The binder covered a surface made of a helix, the neighbouring strands and nearby loops on an acyl-CoA thioesterase from Gammaproteobacteria. The helix mixed charged and hydrophobic side chains, while the strands offered mostly nonpolar packing and backbone groups for hydrogen bonds.

Target sequence: MQHRKLVLPEFLNDQGFLFGGNLLKWVDESAYITASLEFPGNRLVTVSLSEVNFKHPIQPGELLCFDVQLIRKGNTSVTYEIEVLGEKLAGTDEPLFGTKITFVNVGSDGSPQPLEPVKKR

Starting 64-residue minibinder: SSEFYDALEFLAHLFDRYGSFLSLKVLFEMARSLAKNFFPDFSSDEVSDLIERAFEEFEKRVEQ

Modelled complex:
């Protein structure tokens, strides 16, 4: 599933690049939205991300594409891979950022619960 | 550093999403696990400070 976000001046750090906190927020949000749509009826909670590396400064006016793919489904958990591409200003097809996010389905006490069955599509 | 404030904003964001239905114990366990995996260069003291400050920021947002 793909999500898009325009990098507006309000999202920049004091060096004039996208604030890493905003990038992380959008990465998690895109993954959470995707997981919620693909695994409805669950109470998904972020439990891990892979190591984060901010090697690629992101310019204002860039159009970001968050490419979110399911890479593993467990009994109580799902793991997504997220790649962030620049579609307007970036001069390469290489991702500007990437990570893996794991969500766990939890009960009201926070304990892991089996995922609800996915409806046939 | 900018990495610390990036992490602070991210954790406060997660507290906003999950704080209404997870206990404080579960929230802090989640935050500590994420900080260790997400920012491997942070010391244990930096992780503890990060979590405390992110929770304070979340509390300020709720009180508004």
């Amino acid at each position: 599933m793909q999500h898009r976000k325009l990098v507006l001046p309000e999202f920049l750090n004091d060096q004039g690049f996208l604030f890493g906190g905003n990038l992380l927020k959008w990465v998690d949000e895109s993954a959470y939205i995707t997981a919620s749509l693909e695994f409805p009826g669950n109470r998904l909670v972020t439990v891990s991300l892979s190591e984060v590396n901010f090697k690629h400064p992101i310019q204002p006016g860039e159009l970001l594409c968050f490419d979110v793919q399911l890479i593993r489904k467990g009994n109580t958990s799902v793991t997504y891979e997220i790649e962030v591409l620049g579609e307007k200003l970036a001069g390469t097809d290489e991702p500007l950022f990437g990570t893996k996010i794991t969500f766990v389905n939890v009960g009201s006490d926070g304990s892991p619960q089996p995922l609800e069955p996915v409806k046939k599509r | 550093s900018s990495e610390f404030y990036d992490a602070l904003e991210f954790l406060a964001h997660l507290f906003d999403r999950y704080g209404s239905f997870l206990s404080l114990k579960v929230l802090f366990e989640m935050a500590r696990s994420l900080a260790k995996n997400f920012f491997p260069d942070f010391s244990s003291d930096e992780v503890s400070d990060l979590i405390e400050r992110a929770f304070e920021e979340f509390e300020k947002r709720v009180e508004q």

All interfaces were modelled, and their effects on binding were predicted rather than measured. Each design was made by mutating the best design so far.

## Design 1: position 13

As a variant of the starting design, the binder with glutamine in place of His13 was predicted to bind far more weakly. The histidine had packed against target Lys25 and Glu29 and hydrogen-bonded to target Asp28. Glutamine gave no reliable pose, perhaps for want of a ring.

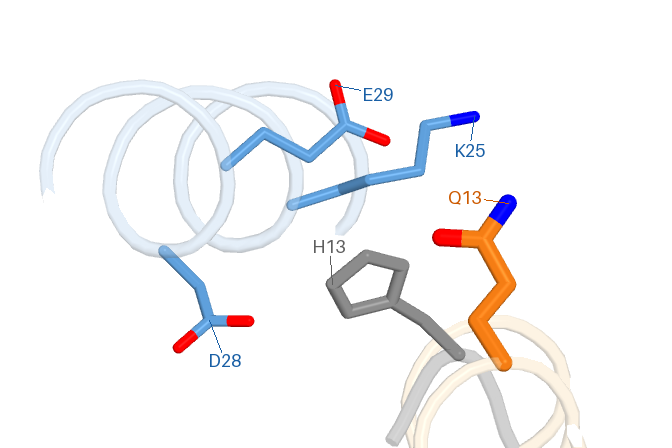
Glutamine (orange) in place of His13 (gray), with target Lys25, Asp28 and Glu29 (blue). In every panel, a dashed line is a polar contact in that particular model; a bond that most other predictions lack is treated as absent in the text.

## Design 2: positions 6 and 18

Benchmarked against the start, the variant with proline in place of Asp6 and phenylalanine in place of Tyr18 ranked far lower for predicted binding. Asp6 had hydrogen-bonded to the backbone of target Gly20 and Gly21, and Tyr18 to target Thr46. Neither new side chain could form such bonds, but the pose was uncertain and their effects were not separated.

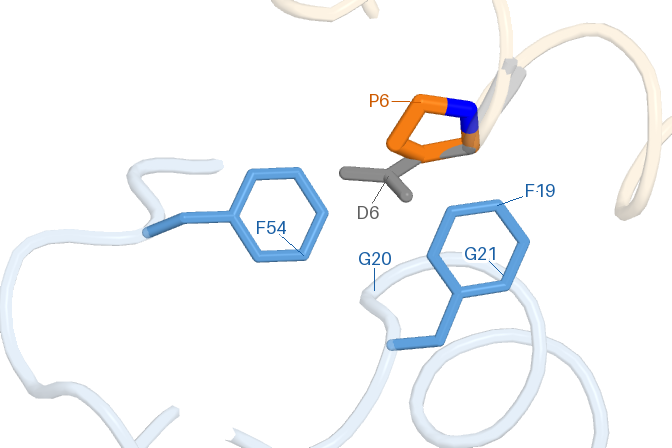
Proline in place of Asp6, with target Phe19, Gly20, Gly21 and Phe54.

## Design 3: positions 6 and 38

With serine in place of Asp6 and arginine in place of Phe38, much predicted affinity was lost. No dependable complex emerged. Phe38 had rested against target Leu24 and Val52, hydrophobic neighbours that may have suited a charge poorly, though the serine could also have contributed.

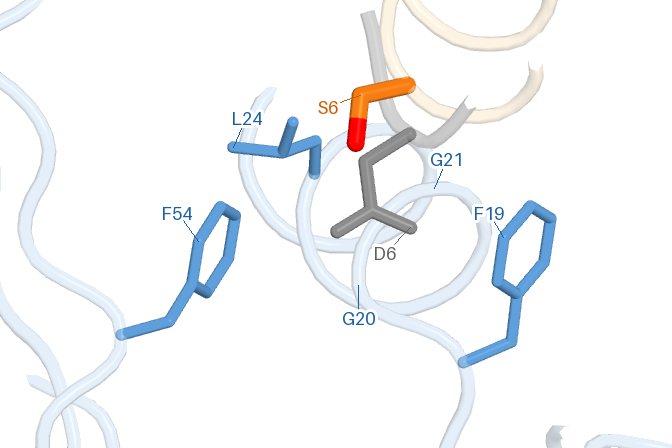
Serine in place of Asp6, overlaid on the earlier pose, with target Phe19, Gly20 and Gly21.

## Design 4: positions 6, 9 and 13

Methionine in place of Asp6, leucine in place of Glu9 and tryptophan in place of His13 seemed to strongly disfavor the modelled complex. Polar residues facing the target from Phe19 to Glu29 became hydrophobic together. Without a trustworthy pose, the cause remained unclear.

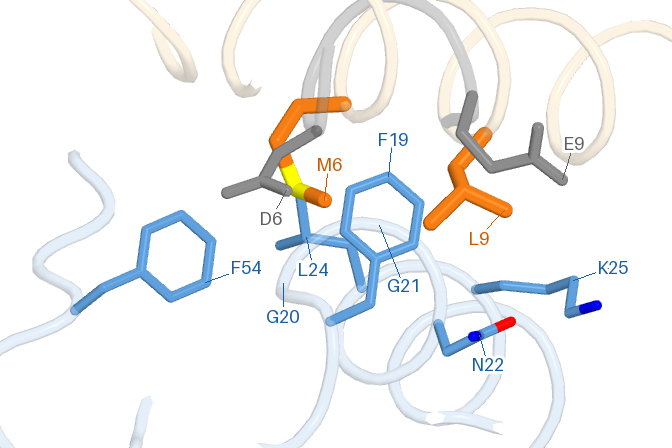
Methionine in place of Asp6 and leucine in place of Glu9, overlaid on the earlier pose, with target Phe19, Gly20 and Gly21.

## Design 5: positions 13, 21 and 40

Glutamate in place of His13, glutamine in place of Phe21 and arginine in place of Pro40 made a far weaker predicted binder, with no settled pose. Glutamate may have been repelled by target Asp28 and Glu29. The Phe21 ring, which had covered target Arg43 and Val45, was also gone, whereas Pro40 had only grazed target Glu51.

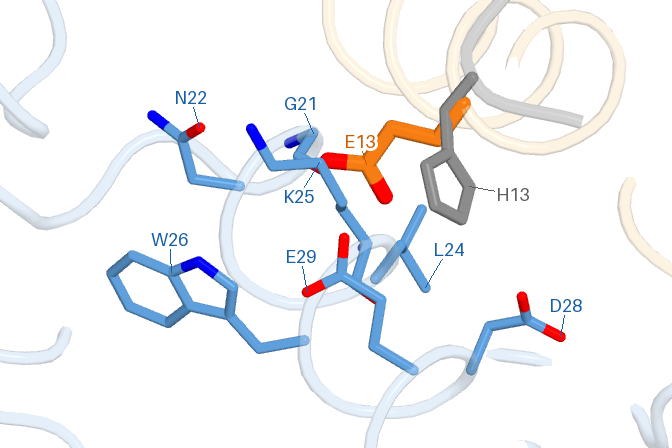
Glutamate in place of His13, overlaid on the earlier pose, with target Lys25, Asp28 and Glu29.

## Design 6: positions 6, 14 and 22

The variant with threonine in place of Asp6, asparagine in place of Leu14 and lysine in place of Leu22 ranked far below the start for predicted binding. It could not be placed reliably. Leu14 had brushed target Asp28 and Thr46, and Leu22 had met target Val45, so lost hydrophobic packing was one possible cause.

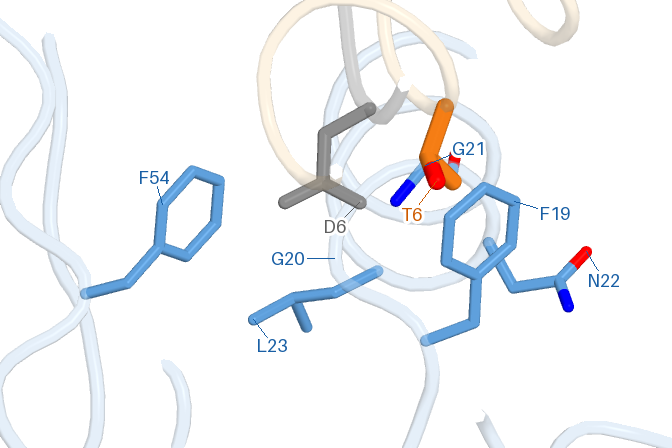
Threonine in place of Asp6, overlaid on the earlier pose, with target Phe19, Gly20 and Gly21.

## Design 7: position 9

With phenylalanine in place of Glu9, predicted affinity was gained. The ring kept the contacts with target Phe19 and Gly21 and also reached target Asn22 and Lys25, probably covering the start of that helix more fully. This became the best design so far.

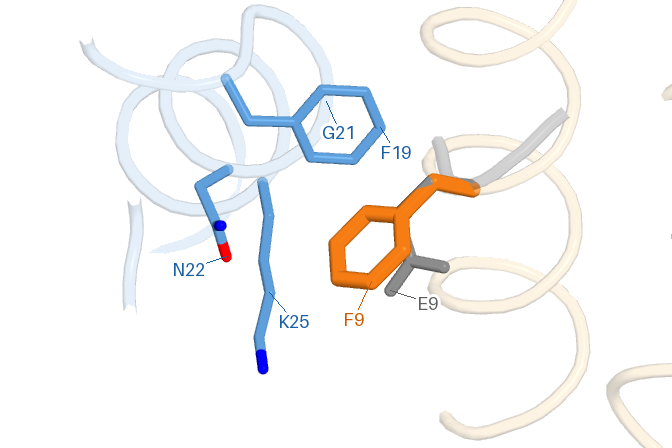
Phenylalanine in place of Glu9, with target Phe19, Gly21, Asn22 and Lys25.

## Design 8: position 34

Relative to Design 7, glutamine in place of Leu34 seemed to strongly disfavor the modelled complex. The leucine, on the binder's second helix, had leaned on target Val47 and Ser48. The pose became uncertain, perhaps because an amide fitted poorly against this strand.

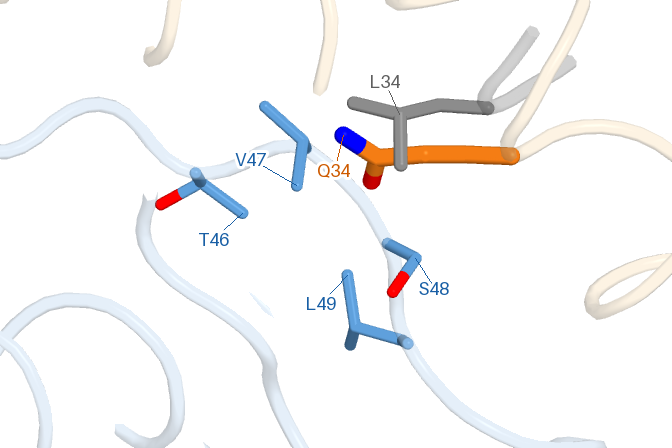
Glutamine in place of Leu34, with target Thr46, Val47, Ser48 and Leu49.

## Design 9: position 19

Methionine in place of Gly19 made a stronger predicted binder and was carried forward. Neither residue touched the target consistently, although binder Leu14 now packed against target Thr46. The benefit was presumably indirect, since methionine favors helices more than glycine does.

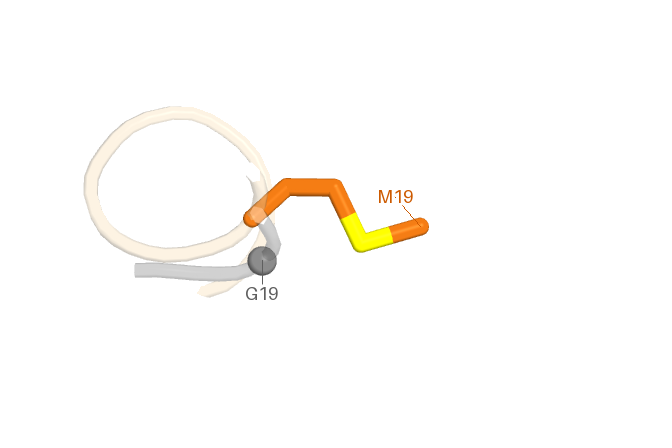
Methionine in place of Gly19, with no target residue close enough to draw.

## Design 10: position 17

Benchmarked against Design 9, proline in place of Arg17 ranked far lower for predicted binding. The arginine had formed a salt bridge with target Asp28 and lain against target Tyr32. Proline removed the charge, may have kinked the binder's first helix, and left no credible pose.

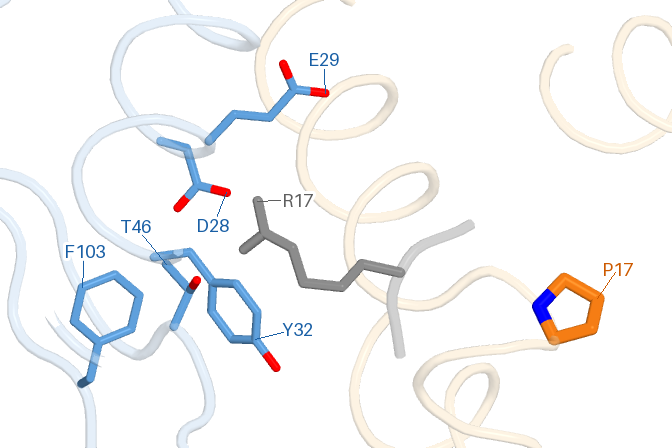
Proline in place of Arg17, overlaid on the earlier pose, with target Asp28 and Tyr32.

## Design 11: position 34

With valine in place of Leu34, predicted affinity was essentially neither gained nor lost. The shorter side chain only skimmed target Thr46, Val47 and Leu49. Possibly in compensation, binder Ser33 hydrogen-bonded to the backbone of target Val47, and binder Asn37 met target Ser48. Design 9 remained the best design so far.

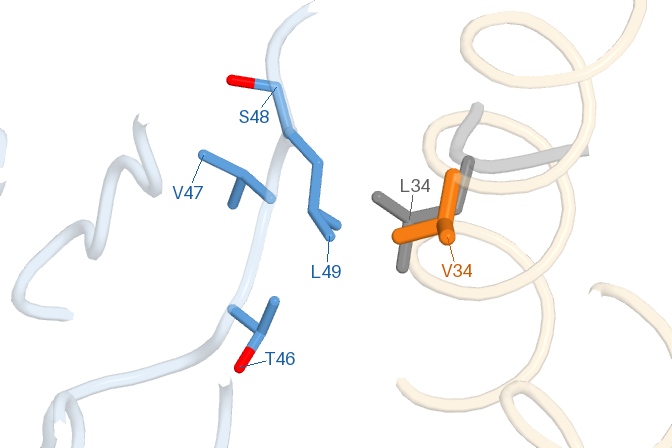
Valine in place of Leu34, with target Thr46, Val47, Ser48 and Leu49.

## Design 12: positions 6 and 9

Alanine in place of Asp6 and leucine in place of Phe9 seemed to disfavor the modelled complex. Alanine touched target Phe19 and Gly20 but lacked the hydrogen bond to target Gly21. Leucine reached only target Phe19, and binder Leu14 left target Thr46. Either mutation could have been responsible.

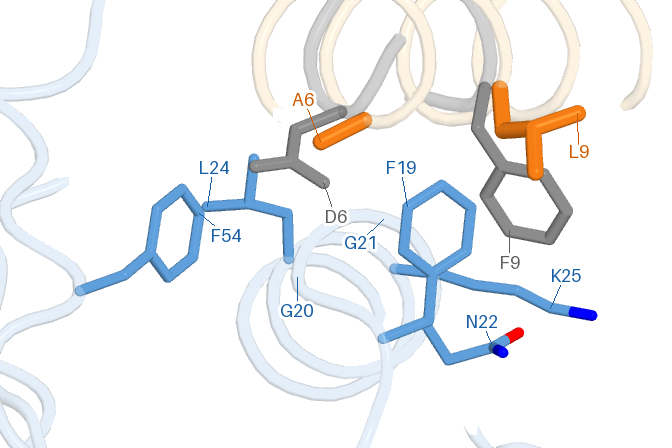
Alanine in place of Asp6 and leucine in place of Phe9, with target Phe19, Gly20, Gly21 and Lys25.

## Design 13: position 18

Arginine in place of Tyr18 made a far weaker predicted binder, with an unresolved pose. Tyrosine had packed among target Tyr32, Val45 and Thr46, hydrogen-bonding to both the backbone and side chain of that threonine. A flexible, charged residue probably could not reproduce this fit.

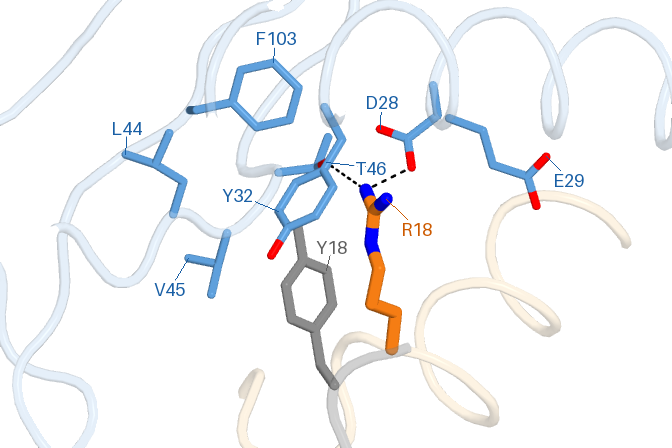
Arginine in place of Tyr18, with target Tyr32, Val45 and Thr46.

## Design 14: positions 6 and 38

The variant with proline in place of Asp6 and alanine in place of Phe38 ranked far above Design 9 for predicted binding, and both mutations were kept. Proline gave up the hydrogen bond to target Gly21 but nestled against target Phe19, Gly20 and Phe54. Where Phe38 had touched target Leu24, alanine met target Leu49 and formed a backbone-to-backbone hydrogen bond with target Val52.

Binder Leu34, Phe39 and Pro40 also gained contacts with target Leu49, Val52 and Glu51, respectively. Removing the bulky ring may have let the binder approach more closely, though neither mutation was tested alone.

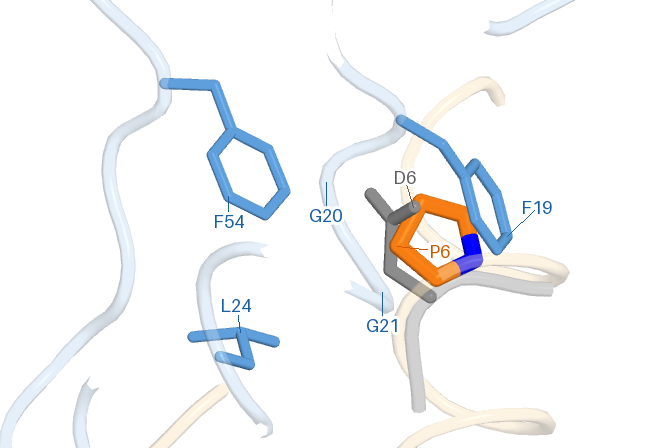
Proline in place of Asp6, with target Phe19, Gly20 and Phe54.

## Design 15: position 17

With tryptophan in place of Arg17, much predicted affinity was lost. Tryptophan lay against target Glu29 and Tyr32, but the salt bridge to target Asp28 disappeared. Aromatic packing apparently could not replace that charge pair.

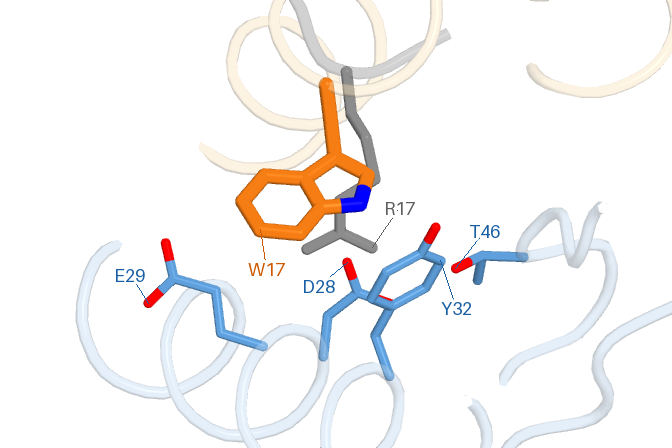
Tryptophan in place of Arg17, with target Asp28, Glu29 and Tyr32.

## Design 16: position 9

Relative to Design 14, leucine in place of Phe9 seemed to strongly disfavor the modelled complex. Leucine retained target Phe19 but lost target Gly21, Asn22 and Lys25, while binder Phe10 and Leu14 also lost contacts. This suggested that the ring's reach mattered beyond its hydrophobicity.

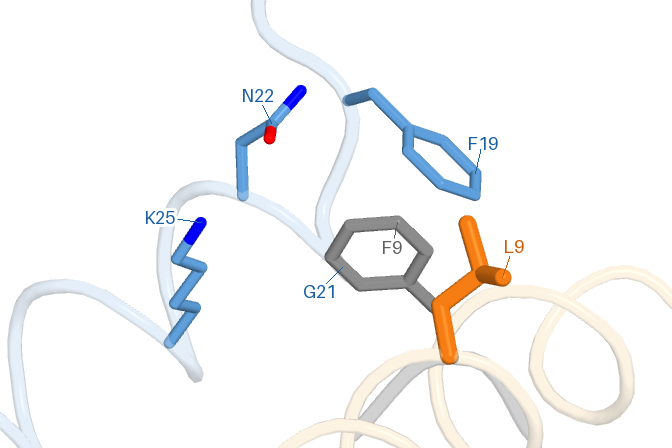
Leucine in place of Phe9, with target Phe19, Gly21, Asn22 and Lys25.

## Design 17: positions 13, 26 and 34

Tyrosine in place of His13, glutamine in place of Val26 and valine in place of Leu34 made a stronger predicted binder than Design 14, and all were kept. Tyrosine preserved the histidine's interactions and added packing against target Asp28. Unlike Val26, which had no steady contact, glutamine hydrogen-bonded to the backbone of target Asp109 and touched target Gly110.

Val34 rested on target Val47, and binder Ala38 exchanged packing for a backbone hydrogen bond with target Leu49. Binder Asp41 came near the like-charged target Glu51, a possible cost. No single mutation could be credited.

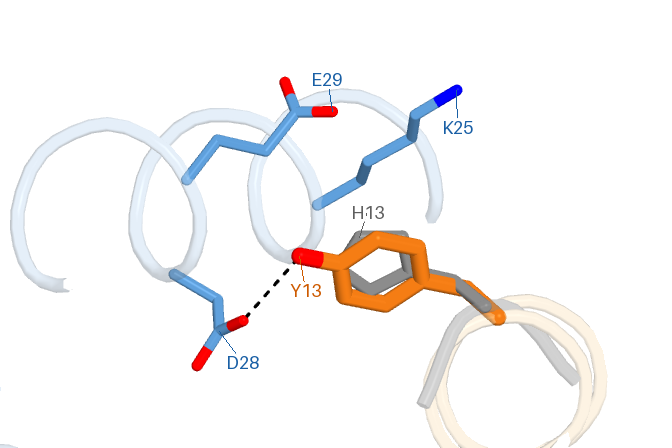
Tyrosine in place of His13, with target Lys25, Asp28 and Glu29.

## What the predictions favored

Design 17 was the overall best, far above the start in predicted binding.

Final sequence: SSEFYPALFFLAYLFDRYMSFLSLKQLFEMARSVAKNAFPDFSSDEVSDLIERAFEEFEKRVEQ

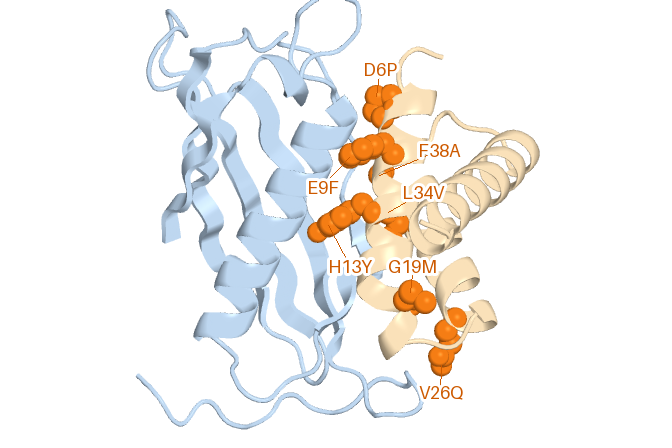
The final complex, with the target pale blue, the binder pale orange and side chains that differ from the start as orange spheres.

The binder's first helix carried much of the interface. The predictions favored Phe9 across the start of the target helix, a hydrogen-bonding ring such as tyrosine or histidine at position 13, Arg17 paired with target Asp28, and Tyr18 bonded to target Thr46. Binder Phe10 and Phe21 supplied further packing, and Met19 appeared to help indirectly.

In combination, the predictions also favored binder Pro6 against target Phe19 and Phe54, a small Ala38 whose backbone paired with the target's, and Gln26 reaching a target loop. Binder position 34 accepted leucine or valine. The single mutations to avoid, according to the predictions, were leucine at 9, glutamine at 13 or 34, proline or tryptophan at 17, and arginine at 18.